The starting design is a nanobody (VHH) modelled against region 4 of sigma-70 from Lachnospiraceae. It rests on a mostly helical surface, which it meets with all three CDRs and part of its framework. All structures and binding effects described here are computed, and none is measured.

Target sequence: MEAFVEKGNLFLLYSGLLKEKQRQIYEYHILEDMSFTEIGLEMGITRQAAQAVFRKADEKLKFIEENLHLAEKWLSIRRCAEEIQNKARDAEIKALAGEIIHGI

Starting design: EVQLVESGGGLVQAGGSLRLFCAASGFTVRNAAIAWLRQAPGKRREWVALIAFLGLTKYAKSVKDRFTISRDNAKNTVSLQMNSLKPEDTAIYFCAKLDTYGDGLRRSWGQGTQVTVSS

A model of the two together, with the target as the first chain:
């Protein structure tokens, strides 16, 4: 069962892999709560074109995560490190687990 | 039910500092992407700072190096430390949970907290 990863997290992880226009439209819609009509007016394109670019960016982010599983793997590592930190009695082991949690 | 409550706003002189807080209920901030946004009078709401589930952060160019977003998983809160404040930072500040539901994108908005920076 794959862990659910929110669009905001996928965007923060992978936005650098989007083309500039894709990234900009994704930011407008996700971060600034702009409708595709508003994005179209802002960028001088149709609502349908803005929506099509957004859909492609969204699918690309999902495709990247489905093949790399970076968000899923990082969640698993964090969970494991937090459990080590909680269960360990040795202060040095707790500190190392803390470095893992904060370093990733 | 997802809820976000902003606090910590107020009046401050230019060059001063404020710390805003976003108290979350109905979800854990540990696994969420949380944003601070702001809306100045007569302007569109704009994003200011983001924090991802692993602590990755991003800042809008206008606030980079002056604002710091952080998360307290024990208190289930997100905060925004604002330093070197300028009159153009005057706005209502909101925190939002960025997520997706089955057939669409949904944001959960707080009510906002007013920040006023006087010259």
């Amino acid at each position: 069962m794959e862990a659910f990863v929110e669009k905001g997290n996928l965007f923060l992880l992978y936005s650098g892999l989007l083309k500039e226009k894709q990234r900009q439209i994704y930011e407008y819609h996700i971060l600034e709560d702009m409708s595709f009509t508003e994005i179209g007016l802002e960028m001088g394109i149709t609502r349908q074109a803005a929506q099509a670019v957004f859909r492609k960016a969204d699918e690309k982010l999902k495709f990247i995560e489905e093949n790399l599983h970076l968000a899923e793997k990082w969640l698993s590592i964090r969970r494991c490190a937090e459990e080590i930190q909680n269960k360990a009695r040795d202060a040095e082991i707790k500190a190392l687990a803390g470095e893992i949690i904060h370093g990733i | 039910e997802v809820q976000l409550v902003e606090s910590g706003g107020g009046l401050v002189q230019a060059g001063g500092s404020l710390r805003l807080f976003c108290a979350a209920s109905g979800f854990t901030v540990r696994n969420a992407a949380i944003a601070w946004l702001r809306q100045a009078p007569g302007k569109r709401r704009e994003w200011v700072a983001l924090i991802a589930f692993l602590g990755l952060t991003k800042y809008a160019k206008s606030v980079k190096d002056r604002f710091t977003i952080s998360r307290d998983n024990a208190k289930n809160t997100v905060s925004l430390q604002m330093n070197s404040l300028k009159p153009e930072d005057t706005a209502i500040y909101f925190c939002a949970k960025l997520d997706t539901y089955g057939d669409g994108l949904r944001r959960s908005w707080g009510q906002g907290t007013q920040v006023t920076v006087s010259s």

Residues are numbered sequentially along each chain, not by an antibody scheme. In CDR1, Arg30 and Asn31 hydrogen-bond to target Arg78, and Arg30 pairs with target Glu82. CDR2 lies across target Asn9, Leu12, Leu13, Ala71, Trp74 and Leu75. In CDR3, Lys97 pairs with target Glu6, and Arg107 reaches the target segment from His29 to Asp33. Framework Trp47 rests against target Leu31 and Glu32. Each mutant is made from, and compared with, the best design so far, called the baseline.

## Mutant 1: R107V

Consider R107V, which is predicted to worsen binding. In the baseline, CDR3 Arg107 hydrogen-bonds to the backbone of target His29, Ile30 and Leu31 and forms a salt bridge with target Asp33. A valine side chain can do neither, although the mutant cannot be placed reliably enough to read its contacts. The starting design remains the baseline.

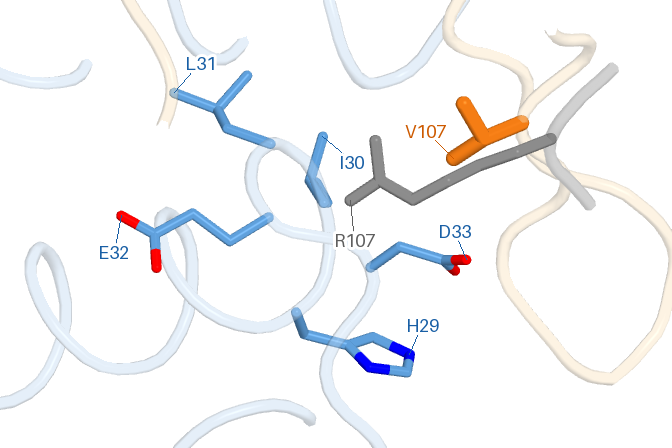
R107V beside target His29 to Asp33, with the old side chain gray, the new one orange and target residues blue. Each close-up shows one of several predicted models, with close polar atoms joined by dashes; the text goes by what most predictions agree on, which may be fewer bonds.

## Mutant 2: T100V

Carrying T100V, the nanobody is expected to bind much as the baseline does. Thr100 in CDR3 only grazes target Phe4 and Lys7, while the similarly sized, nonpolar valine packs against Lys7. That contact apparently adds little, and the mutation is not kept.

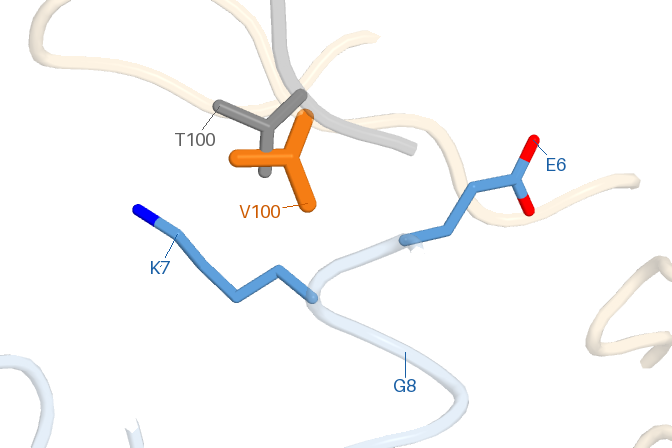
T100V beside target Glu6, Lys7 and Gly8.

## Mutant 3: D99H

The D99H mutant shows essentially unchanged predicted binding. Asp99 in CDR3 brushes target Glu6, and histidine finds no lasting partner, suggesting that neither side chain contributes much. Asp99 stays.

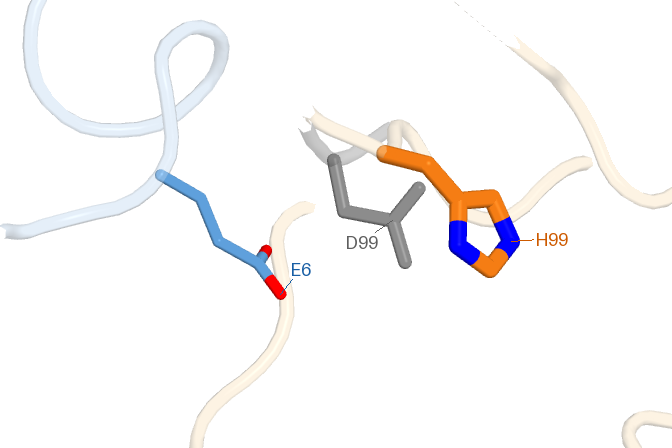
D99H near target Glu6.

## Mutant 4: F53S

With F53S, the binder is predicted to grip the target better. Phe53 in CDR2 packs against target Asn9, Ala71 and Leu75. Serine gives up that packing, keeps the backbone hydrogen bonds to target Asn9 and Arg78, and adds side-chain hydrogen bonds to target Glu6 and Asn9. The nanobody shifts, bringing its Ala52 and Leu54 against target Asn9 and separating its Lys97 from target Glu6. A small hydroxyl side chain probably suits this polar spot better than a bulky ring. F53S enters the baseline.

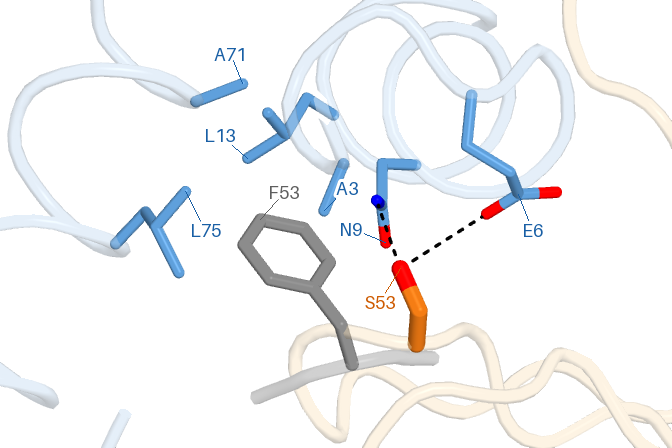
F53S among target Ala3, Glu6, Asn9, Leu13, Ala71 and Leu75.

## Mutant 5: L105I

Consider L105I, which improves computed binding. At this CDR3 position, both leucine and isoleucine lie against target Lys7, His29 and Ile30, so the contacts do not explain the gain. The baseline now carries F53S and L105I.

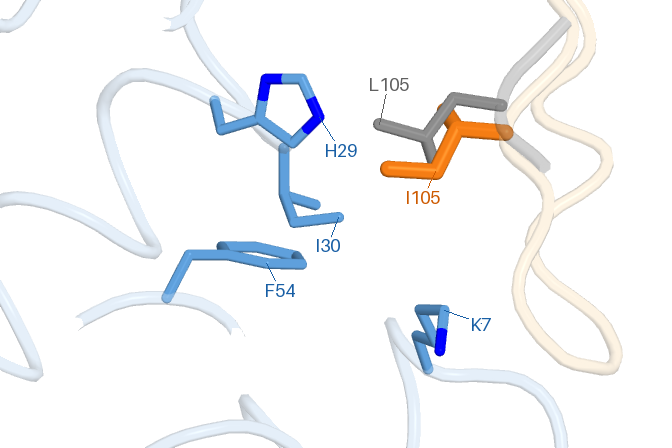
L105I beside target Lys7, His29, Ile30 and Phe54.

## Mutant 6: D103E

Carrying D103E, the nanobody is predicted to be a weaker binder than the baseline. Asp103 in CDR3 forms a salt bridge with target Lys62, whereas the longer glutamate pairs with target Arg55. Binder Thr100 loses its backbone hydrogen bond with target Lys7, and binder Ser53 and Tyr101 lose contacts with target Glu6. The change of partner may pull the loop out of place. Asp103 is retained.

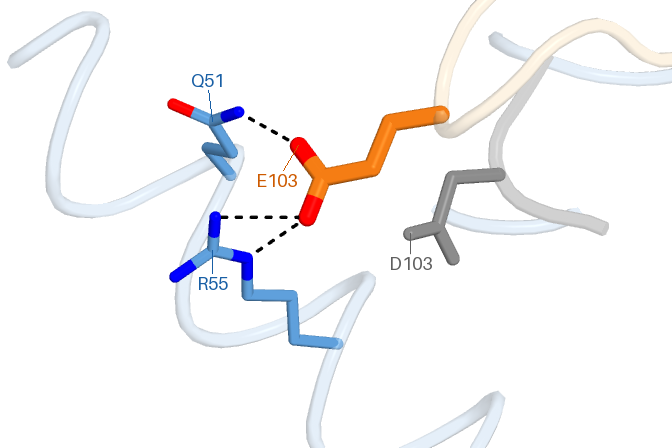
D103E near target Gln51 and Arg55, with the old binder superposed on the new pose.

## Mutant 7: S53I

The S53I mutant shows greatly reduced predicted binding. Isoleucine rests on target Asn9 and Leu75 but cannot replace the serine hydroxyl's hydrogen bonds to target Glu6 and Asn9. Binder Leu54 also loses its hold on target Asn9. Nonpolar packing seems a poor exchange for this polar network, and Ser53 stays.

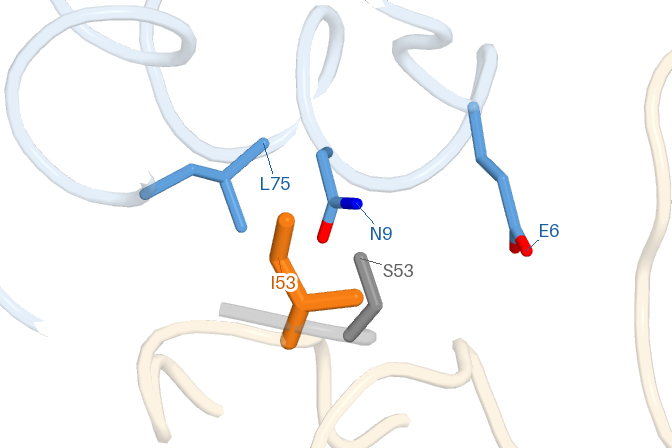
S53I beside target Glu6, Asn9 and Leu75.

## Mutant 8: D103Q

With D103Q, the binder's modelled grip on the target is worse. Neutral glutamine forfeits the salt bridge to target Lys62 and makes no persistent contact instead. Together with D103E, this suggests that both the charge and the short reach of aspartate matter. The mutation is dropped.

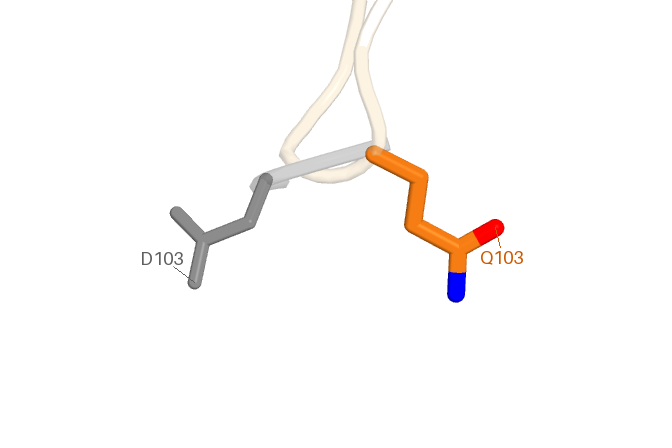
D103Q with the old binder superposed on the new pose and no target residue near enough to draw.

## Mutant 9: N31Y

Consider N31Y, which is expected to weaken binding. Asn31 in CDR1 hydrogen-bonds to target Arg78. Tyrosine instead lies against target Leu75 and Arg78 and hydrogen-bonds to target Glu82, while binder Lys58 parts from target Leu31. The new contacts apparently do not repay those lost, and the baseline is unchanged.

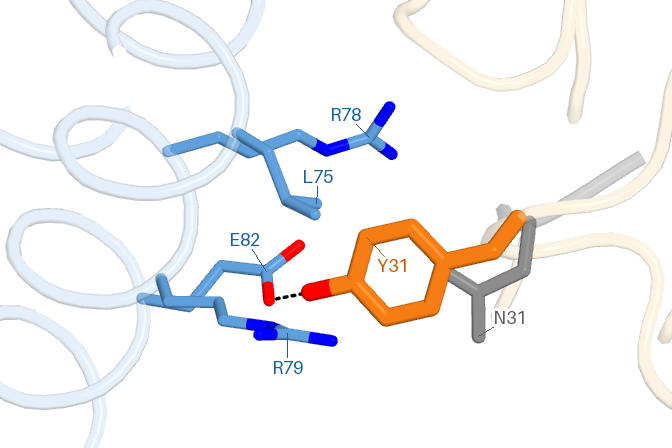
N31Y beside target Leu75, Arg78, Arg79 and Glu82.

## Mutant 10: L54S

Carrying L54S, the nanobody is predicted to bind far more weakly than the baseline. Leu54 in CDR2 sits against target Asn9 and the hydrophobic patch of target Ala71, Trp74 and Leu75. Ser54 makes hydrogen bonds to target Asn9 and Arg78 but packs only against Leu75, and binder Asn31 and Lys58 also lose contacts. The patch probably needs a substantial nonpolar side chain to cover it. Leu54 is kept.

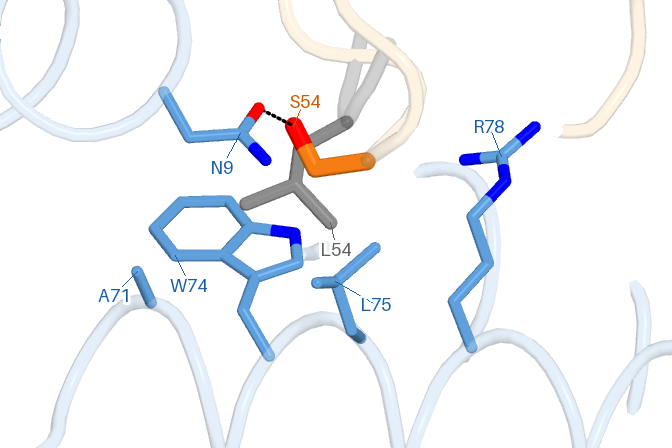
L54S among target Asn9, Ala71, Trp74, Leu75 and Arg78.

## Mutant 11: S53R

The S53R mutant shows sharply reduced computed binding. Arginine forms a salt bridge with target Glu6, but the side-chain hydrogen bond to target Asn9 and the backbone bonds to target Glu6 and Arg78 disappear. Binder Leu54 also loses its backbone bond to target Asn9. Even a complementary charge seems unable to offset the added bulk, and Ser53 remains.

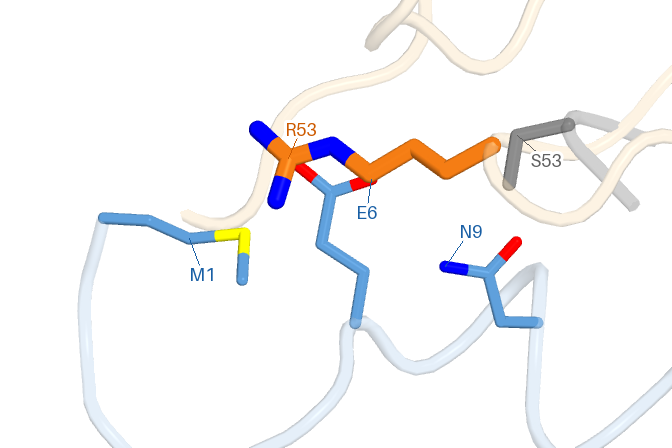
S53R beside target Met1, Glu6 and Asn9.

## Mutant 12: R107S

With R107S, the binder is predicted to hold the target far less well. Baseline Arg107 hydrogen-bonds to the backbone of target His29 and Ile30 and pairs with target Asp33. Serine makes no stable contact, presumably because it is short and uncharged, and the backbone bond between binder Thr100 and target Lys7 is also lost. Arg107 stays.

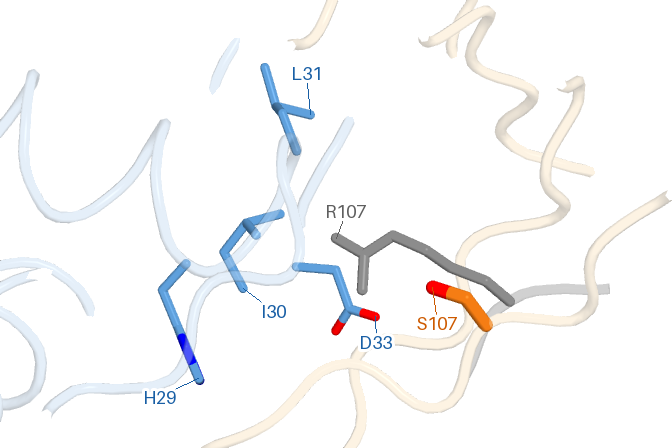
R107S near target His29, Ile30, Leu31 and Asp33.

## Mutant 13: R107A

Consider R107A, which greatly worsens predicted binding. Alanine removes the guanidinium group that engages target His29, Ile30 and Asp33, where a helix gives way to a loop. That loss is a plausible cause, but the mutant's position on the target is too uncertain to confirm it. The baseline stands.

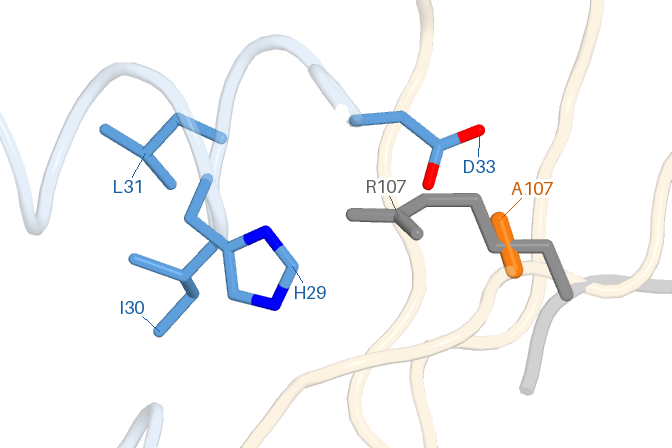
R107A near target His29, Ile30, Leu31 and Asp33.

## Mutant 14: S53L

Carrying S53L, the nanobody is expected to be a much weaker binder than the baseline. Leu53 touches target Leu75 but keeps none of Ser53's hydrogen bonds to target Glu6, Asn9 and Arg78. The binder moves, and its Leu54 comes away from target Asn9 and Ala71. The larger side chain may prevent CDR2 from seating closely. The mutation is discarded.

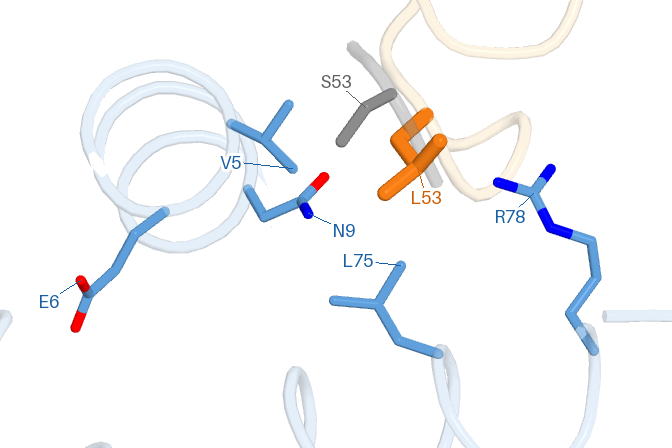
S53L among target Val5, Glu6, Asn9, Leu75 and Arg78.

## Mutant 15: R107N

The R107N mutant shows reduced modelled binding. Asparagine still touches target Asp33, but without the salt bridge or the hydrogen bonds to the backbone of target His29 and Ile30. Polarity alone appears not to replace arginine's reach and charge, and Arg107 is retained.

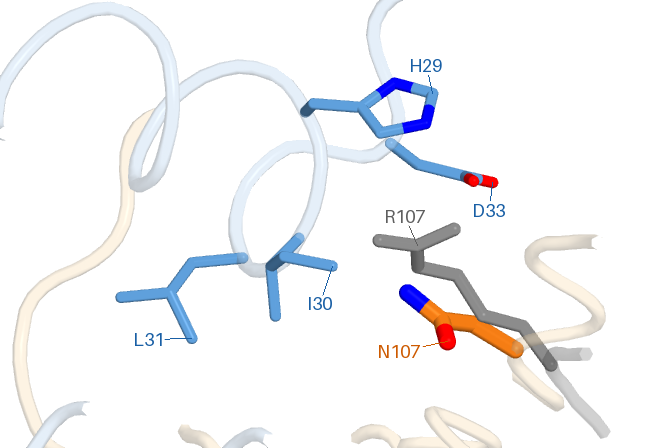
R107N beside target His29, Ile30, Leu31 and Asp33.

## Mutant 16: K58G

With K58G, the binder is predicted to grip the target more tightly. Lys58 in CDR2 lies against target Phe11, Leu12 and Leu31 and pairs with target Glu27, whereas glycine scarcely reaches Leu12. Binder Leu56 also leaves target Leu12. In exchange, binder Trp47 settles against target Glu27, binder Leu50 meets target Gly8, and binder Arg44 forms a salt bridge with target Glu32. Removing the long side chain may let the surrounding surface fit better. K58G joins F53S and L105I in the baseline.

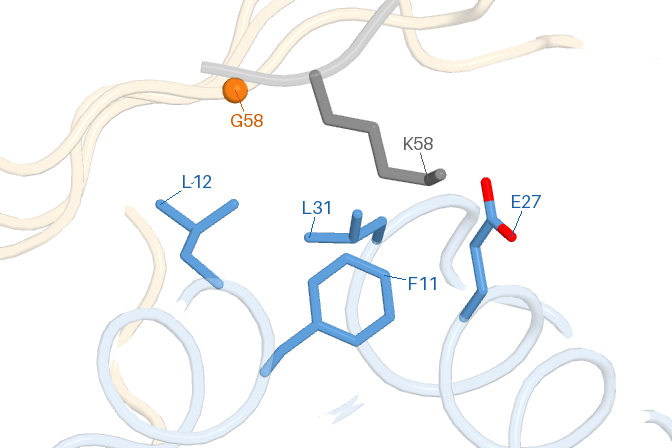
K58G beside target Phe11, Leu12, Glu27 and Leu31.

## Mutant 17: R107A on the K58G baseline

Consider R107A on the new baseline, where it is predicted to worsen binding. Alanine only skims target Asp33, losing the salt bridge and the bonds to the backbone of target His29 and Ile30. Binder Thr100 also loses a hydrogen bond to target Glu6. The interface still seems to rely on Arg107, which is kept.

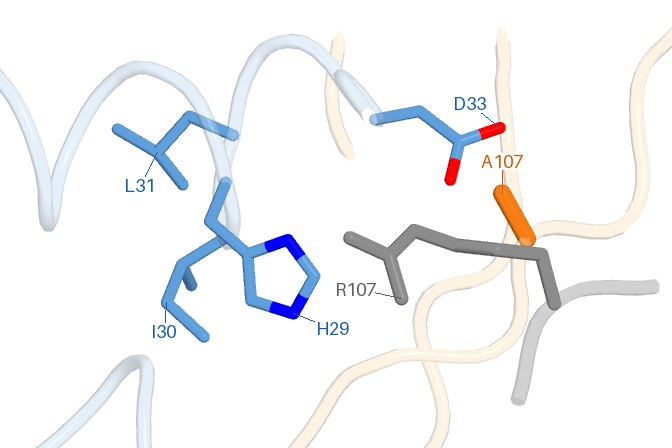
R107A with target His29, Ile30, Leu31 and Asp33.

## Mutant 18: S53L on the K58G baseline

Carrying S53L, the nanobody is computed to bind more weakly than this baseline. Ser53 now hydrogen-bonds to the backbone of target Ala3 as well as to target Glu6 and Asn9. Leucine rests on Ala3 and bonds to target Asn9 and Arg78 only through its own backbone. The missing hydroxyl and extra bulk again offer a likely explanation, and Ser53 stays.

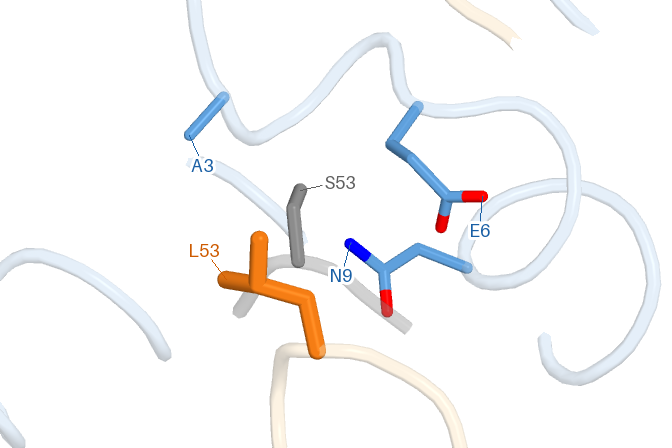
S53L beside target Ala3, Glu6 and Asn9.

## Mutant 19: L50E

The L50E mutant shows a large fall in predicted binding. Leu50 in CDR2 packs against target Gly8 and Leu12, while glutamate makes only glancing contact with target Gly8 and Leu31. Binder Trp47, Ala52 and Ser53 lose contacts too. Placing a carboxylate against this nonpolar surface is probably costly, and the mutation is not kept.

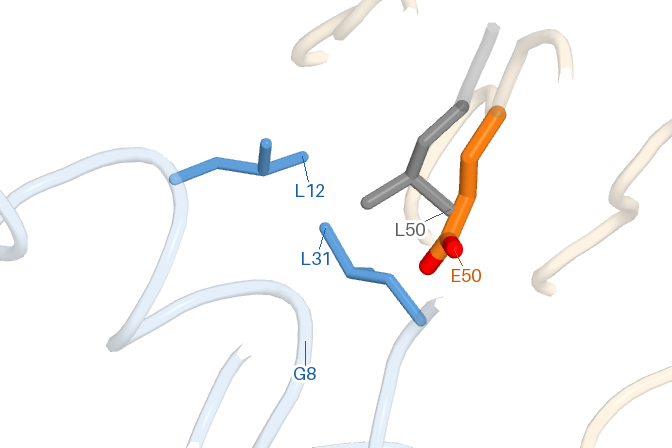
L50E beside target Gly8, Leu12 and Leu31.

## The final design

The best design is mutant 16, carrying F53S, K58G and L105I. It is predicted to bind far better than the starting design, and its interface is modelled with confidence.

Final sequence: EVQLVESGGGLVQAGGSLRLFCAASGFTVRNAAIAWLRQAPGKRREWVALIASLGLTGYAKSVKDRFTISRDNAKNTVSLQMNSLKPEDTAIYFCAKLDTYGDGIRRSWGQGTQVTVSS

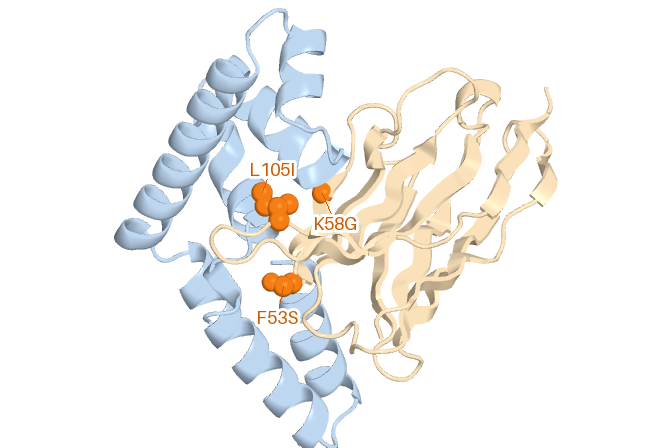
The final complex, with the target pale blue, the binder pale orange and side chains that differ from the start as orange spheres.

## What the target wants from a binder

The predictions favor a closely seated CDR2. Binder position 53 does best with a small hydrogen-bonding serine facing target Glu6 and Asn9. It is flanked by hydrophobic side chains: Leu54 against target Ala71, Trp74 and Leu75, and Leu50 against target Gly8 and Leu12. Glycine is favored over lysine at binder position 58, even though lysine itself touches more of the target.

In CDR3, the predictions favor Arg107, whose length and charge let it engage both target Asp33 and the backbone of target His29 and Ile30. Isoleucine is preferred to leucine at binder position 105. Aspartate is preferred to glutamate or glutamine at 103, although its salt bridge is not among the final design's contacts. In CDR1, Asn31 is favored over tyrosine opposite target Arg78. The mutations tried at binder positions 99 and 100 make little predicted difference on the starting design.

The changes to avoid in the binder, on these predictions, are bulky side chains at 53, a small polar residue at 54, a negative charge at 50, and shorter, neutral replacements for Arg107.